Engineer: The target is the DUF3015 domain-containing protein from Solimonas sp. K1W22B-7.

Target sequence: MLLLAYTPLSMACRYTPNSYVETDLQVRQLTVEGMEQRLALLQSGADTGALSRDESTQAKVQAVFNSQGCTAAQHHNYAARNAKLIADWYAAHVEQQRRRDDIAQRFTFFSNQLSQAAR

Starting nanobody, numbered sequentially along the chain: QVQLVESGGGLVQAGGSLRLSCAASGYTSSIFMMGWFRQAPGKEREGVAAMIISSGVTLYADSVKGRFTISRDKGKNTVYLQMDSLKPEDTATYYCAATVYKGSTSLEKQWGQGTQVTVSS

Analyst: All structures and binding effects here are computed estimates that would need confirming by experiment.

Engineer: How does F32→V alter the nanobody's interaction with the target?

Analyst: The predicted interaction is greatly diminished. In CDR1, F32 rests against the target's E36, A40 and F110, whereas the mutant has no reliable pose. Valine is probably too short to bridge those helical residues.

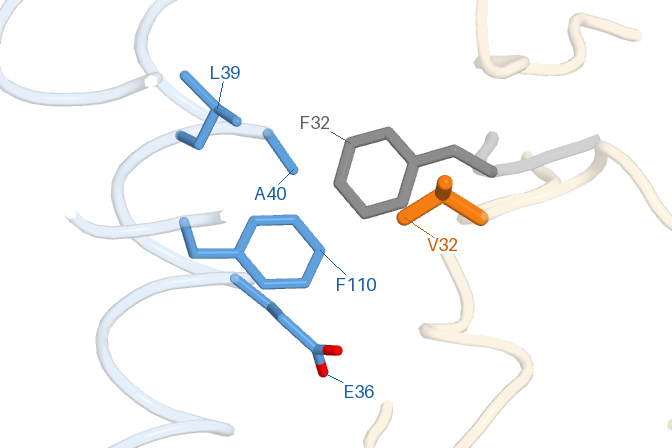
F32→V near target E36, L39, A40 and F110, with the old side chain gray, the new one orange and target residues blue. The close-ups each come from a single predicted structure, whose polar contacts are dashed; some don't hold up in repeat predictions, and the text doesn't count them.

Engineer: Briefly, A50→V and binding?

Analyst: Little predicted effect. Either side chain at this CDR2 position only grazes target S44, and the binder's M33 loses its packing there. The starting design remains the incumbent.

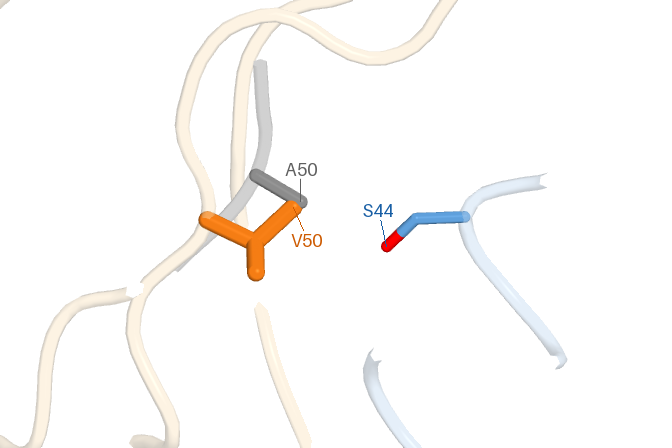
A50→V beside target S44.

Engineer: Is S106→L/L107→S a gain-of-affinity change?

Analyst: No, predicted affinity falls sharply, with no dependable pose. In CDR3, S106 is peripheral, but L107 lies against target L39 and F109. Putting a small polar serine on that hydrophobic patch is a plausible cause, though the mutations aren't separated.

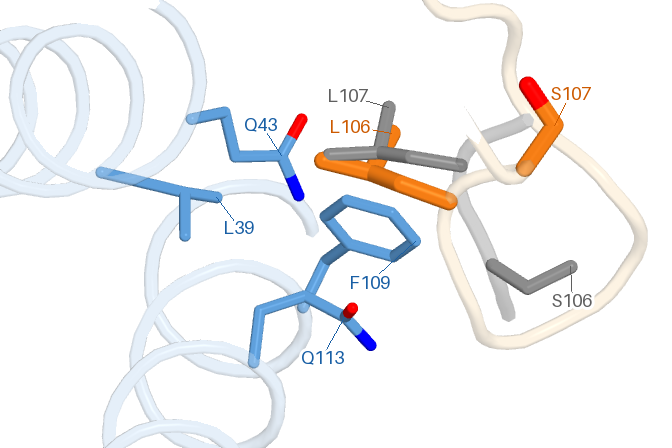
S106→L/L107→S with target L39, Q43, F109 and Q113.

Engineer: What does Y101→P/T105→F do to the interaction?

Analyst: It weakens greatly in the prediction, and the pose becomes uncertain. Y101 in CDR3 packs against target F109 and F110, while T105 makes a backbone hydrogen bond to target Q113. Proline removes an aromatic ring and constrains the loop, but either mutation could contribute.

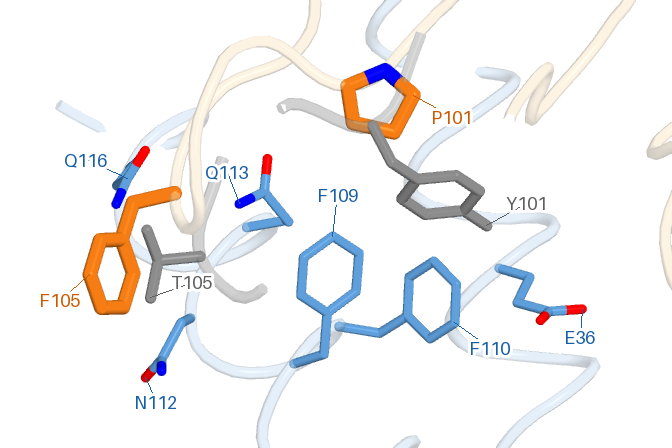
Y101→P/T105→F near target F109, F110 and Q113.

Engineer: And binding with F32→V/T58→F?

Analyst: Predicted to be badly impaired, again without a trustworthy pose. T58 in CDR2 has no consistent target contact. F32→V alone already does comparable damage, and the added phenylalanine doesn't rescue it.

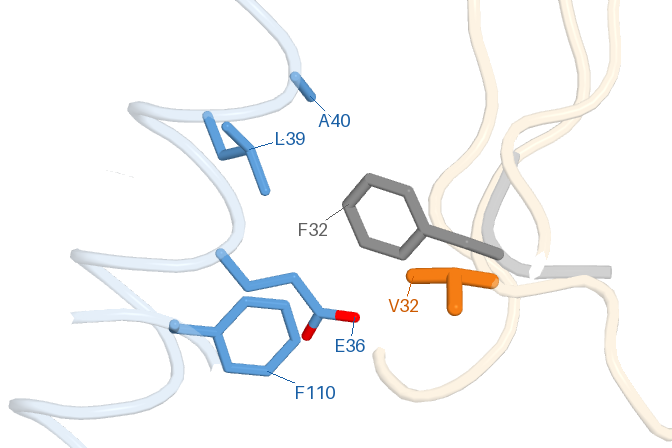
F32→V with target E36, L39, A40 and F110.

Engineer: Does F32→L gain affinity?

Analyst: No, computed affinity drops steeply, and the binder can't be placed with confidence. Leucine is larger than valine and still hydrophobic, so the site beside target E36, A40 and F110 seems to need a broad, flat ring.

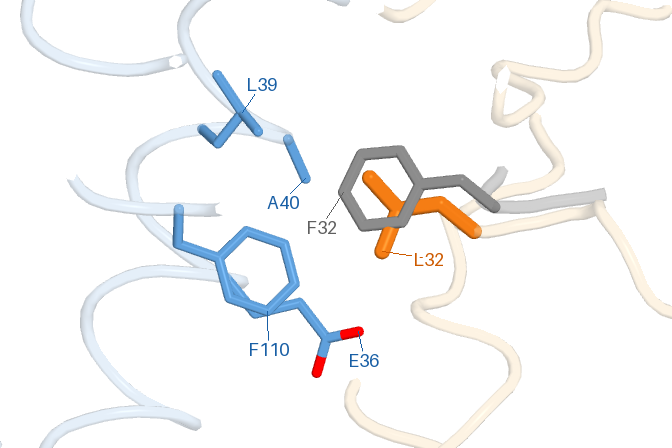
F32→L among target E36, L39, A40 and F110.

Engineer: How does T105→F alone alter the interaction?

Analyst: The modelled interaction is diminished. The backbone hydrogen bond to target Q113 survives, so the contacts don't explain the loss. It is milder than with Y101→P/T105→F, suggesting that the proline adds damage of its own.

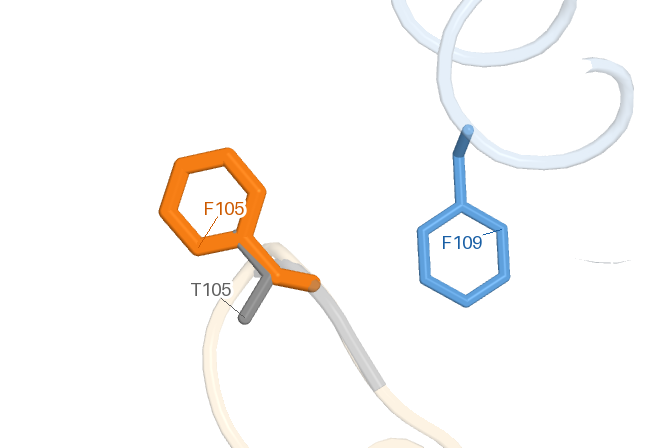
T105→F beside target F109.

Engineer: Briefly, I52→G and binding?

Analyst: It severely impairs predicted binding, leaving no reliable pose. I52 in CDR2 covers target E36, Q37 and A40. Glycine has no side chain to fill that space and may also loosen the loop.

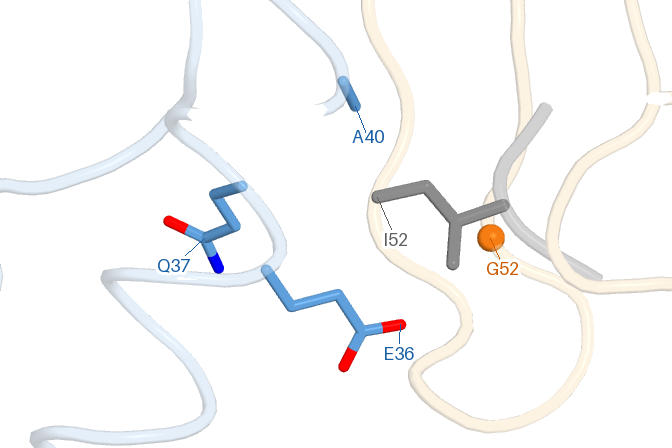
I52→G facing target E36, Q37 and A40.

Engineer: Is M33→L/S104→R a gain in affinity?

Analyst: Yes, predicted affinity improves, and this mutant becomes the incumbent. In CDR1, M33 contacts target A40 and S44, while L33 contacts A40 and Q43. Position 104 in CDR3 only brushes target F109 before and after. The binder's F32, T99 and L107 gain packing on target L39, Q43 and Q113, respectively. That suggests a snugger fit, though neither mutation can be credited alone.

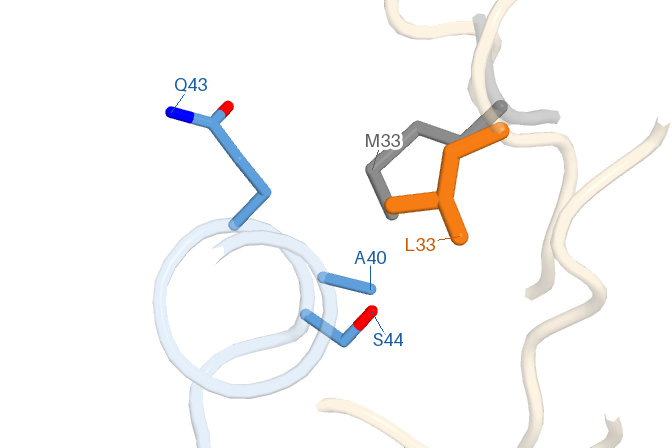
M33→L with target A40, Q43 and S44.

Engineer: How does V57→Q/S106→F affect the interaction?

Analyst: It is predicted to be much weaker. V57 in CDR2 packs against target Q37, whereas glutamine merely skims the target's E33, E36 and Q37. F106, like the serine, hardly reaches target F109 and Q113. Lost packing at 57 may matter, but the bulk at 106 could too.

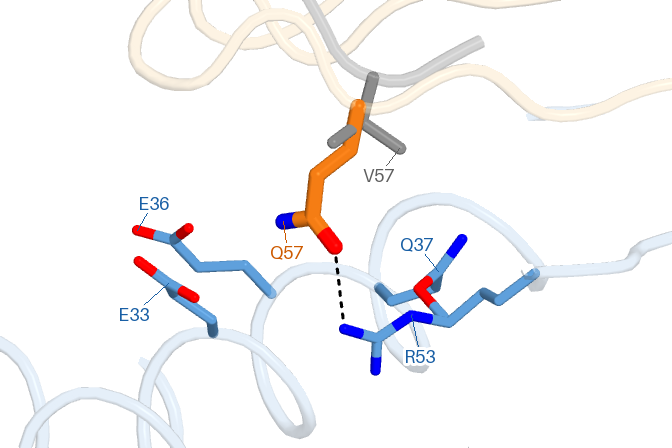
V57→Q near target E33, E36, Q37 and R53.

Engineer: L33→I and binding, in short?

Analyst: It impairs predicted binding. Isoleucine keeps the contacts with target A40 and Q43, but the binder's neighbouring F32 loses its packing on A40. The different shape may disturb how that ring sits.

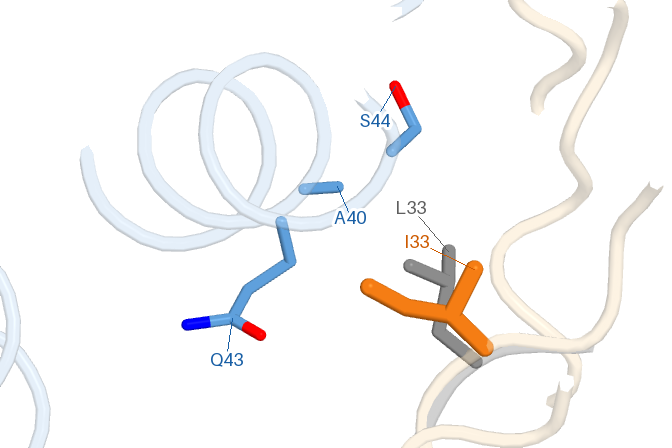
L33→I beside target A40, Q43 and S44.

Engineer: Does L33→S/L59→E raise affinity?

Analyst: No, predicted affinity is far lower, and no convincing pose emerges. L33 covers target A40 and Q43, and L59 in CDR2 meets target A40, L41, L51 and R53. Both mutations put polar groups on a largely nonpolar surface, probably costing more than glutamate could recover from R53.

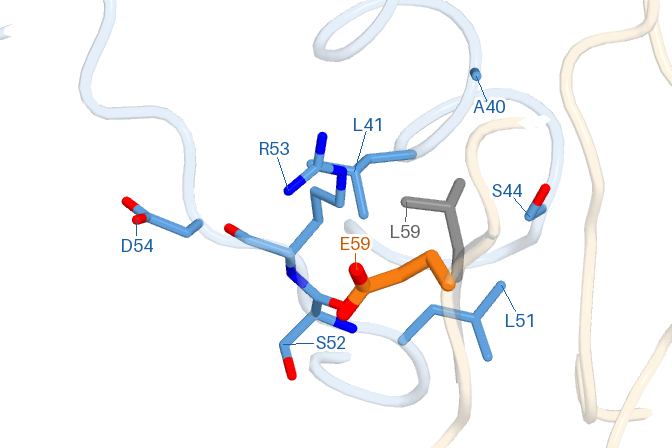
L59→E laid onto the incumbent's pose, near target A40, L41, L51 and R53.

Engineer: How does F32→W alter the interaction?

Analyst: The predicted interaction is enhanced, making this the incumbent. Tryptophan keeps phenylalanine's contacts with target E36, L39, A40 and F110, extends to Q43, and hydrogen bonds to E36. The larger ring and its NH donor apparently outweigh the packing lost between binder T99 and target Q43, and between binder L107 and target L39.

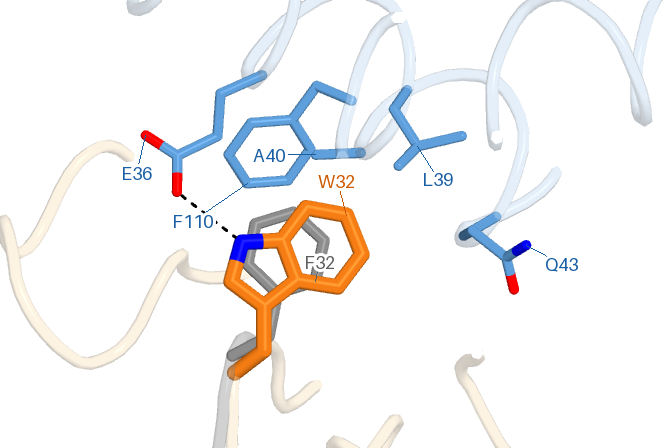
F32→W with target E36, L39, A40, Q43 and F110.

Engineer: Briefly, L33→V and binding?

Analyst: Essentially no predicted effect, so L33 stays. In this incumbent leucine packs only against target A40, which valine scarcely reaches. With W32 now covering both A40 and Q43, a smaller neighbour may be affordable.

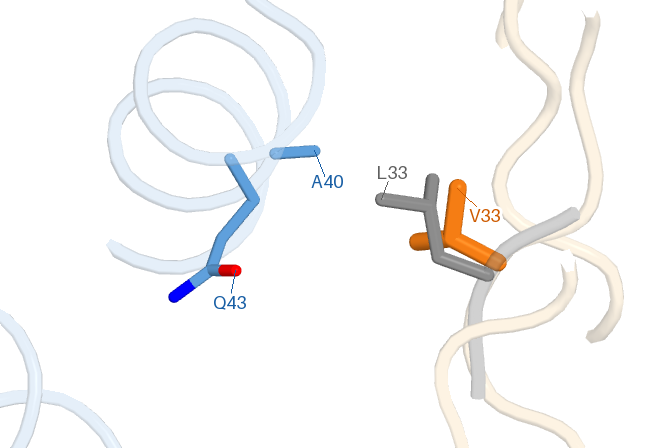
L33→V near target A40 and Q43.

Engineer: Is A50→S/L59→F a gain-of-affinity change?

Analyst: Yes, modelled affinity improves, and both mutations join the incumbent. Here L59 contacts target A40 and L41, and phenylalanine adds Q37 and R53. The binder's L33 also regains target Q43. S50, like alanine, only grazes target S44. The ring's wider coverage is a plausible explanation, but serine's share isn't isolated.

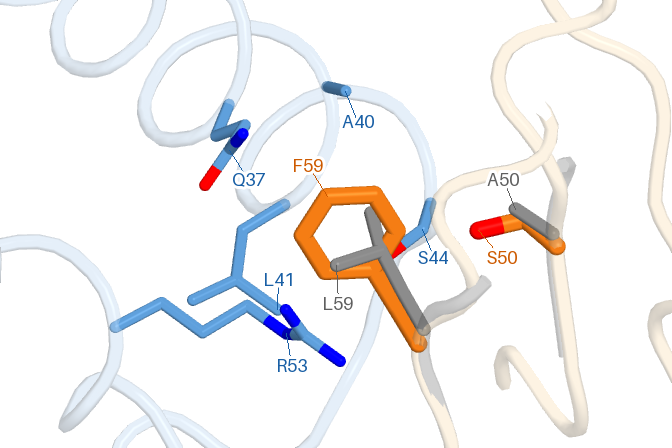
A50→S/L59→F with target Q37, A40, L41, S44 and R53.

Engineer: What does V57→H/F59→V do to the interaction?

Analyst: It leaves the predicted interaction about the same, and the incumbent stands. Histidine keeps the packing on target Q37. V59 holds target L41 and picks up S44, but gives up Q37, A40 and R53. New contacts may compensate: binder S50 packs against target S44, framework F37 meets target G45, and framework D62 forms a backbone-to-backbone hydrogen bond with target D47.

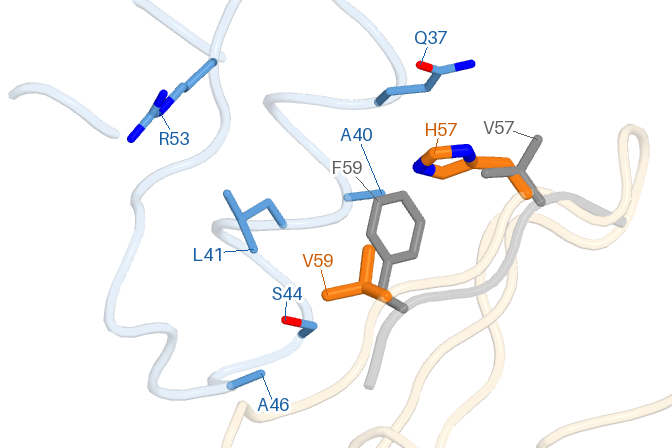
V57→H/F59→V near target Q37, A40, L41, S44 and R53.

Engineer: And binding with V57→D/K109→E?

Analyst: Heavily impaired in the prediction, with no credible pose. V57 packs against target Q37, and the binder's K109 in CDR3 hydrogen bonds to the backbone of target Q43. Glutamate can't donate that bond, and aspartate brings charge to a packing site, so either could be responsible.

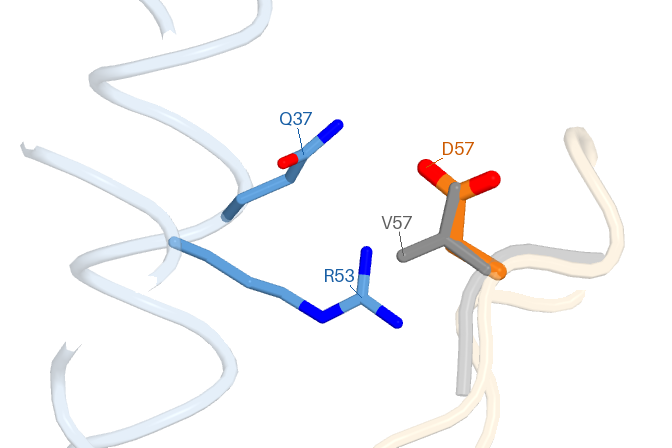
V57→D laid onto the incumbent's pose, beside target Q37 and R53.

Engineer: Does W32→F/L33→V gain affinity?

Analyst: No, it reduces predicted affinity. The hydrogen bond to target E36 disappears, and both positions lose target Q43, although binder T99 regains Q43 and L107 regains target L39. Since L33→V was about neutral earlier, losing tryptophan is the likelier cause.

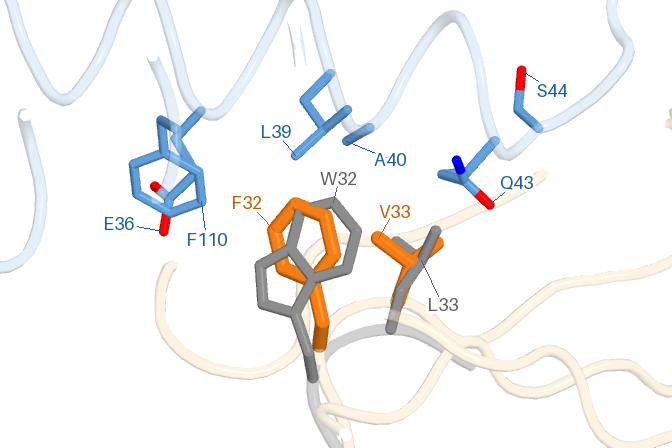
W32→F/L33→V with target E36, L39, A40, Q43 and F110.

Engineer: How does T58→R/L107→F alter the interaction?

Analyst: The computed interaction is diminished. Position 58 still has no stable target contact. F107 keeps leucine's contacts with target F109 and Q113 and adds L39 and F110. The contacts don't explain the decline, and touching more residues need not mean fitting better.

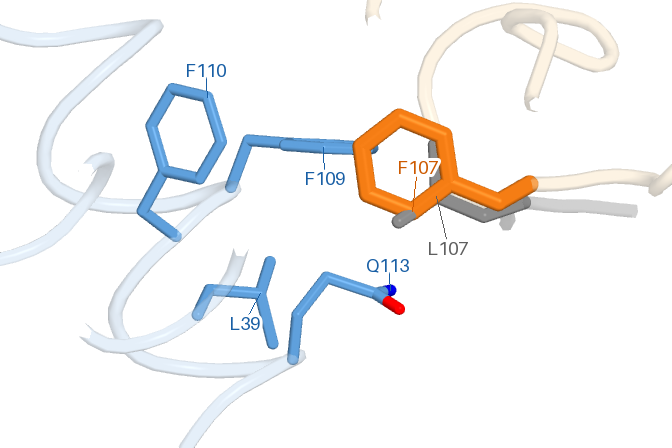
L107→F among target L39, F109, F110 and Q113.

Engineer: Which design is best overall?

Analyst: The incumbent carrying F32→W/M33→L/A50→S/L59→F/S104→R. It has a confidently modelled interface and is predicted to bind far better than the starting nanobody.

Its sequence is: QVQLVESGGGLVQAGGSLRLSCAASGYTSSIWLMGWFRQAPGKEREGVASMIISSGVTFYADSVKGRFTISRDKGKNTVYLQMDSLKPEDTATYYCAATVYKGRTSLEKQWGQGTQVTVSS

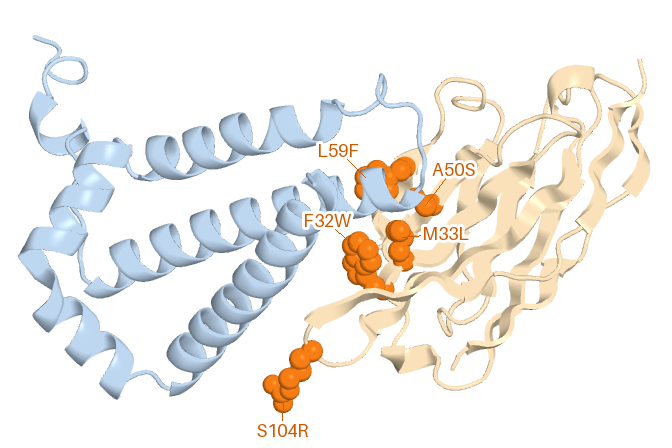
The final complex, with the target pale blue, the binder pale orange and side chains that differ from the start as orange spheres.

Engineer: What does this target want from a binder?

Analyst: The predictions favor hydrophobic coverage of the helical surface around the target's A40 and F109. Binder position 32 has the clearest preference: a large aromatic, with tryptophan best, probably because it both packs broadly and donates a hydrogen bond to target E36. Beside it, leucine suits 33, and valine is tolerated next to W32.

In CDR2, they favor keeping I52 against target E36, Q37 and A40, a side chain at 57 that packs on Q37, and a hydrophobic residue at 59 over target L41. Phenylalanine serves there, as does valine when paired with H57. In CDR3, they favor retaining Y101 and L107 against target F109, T105 with its backbone bond to target Q113, and K109 as a donor to target Q43's backbone. Framework F37 adds packing on target S44.

They argue against valine or leucine at 32, isoleucine at 33, glycine at 52 and phenylalanine at 105. Serine or acidic residues at the main contact positions, proline at 101 and phenylalanine at 107 also look unfavorable, though that evidence comes only from paired mutations.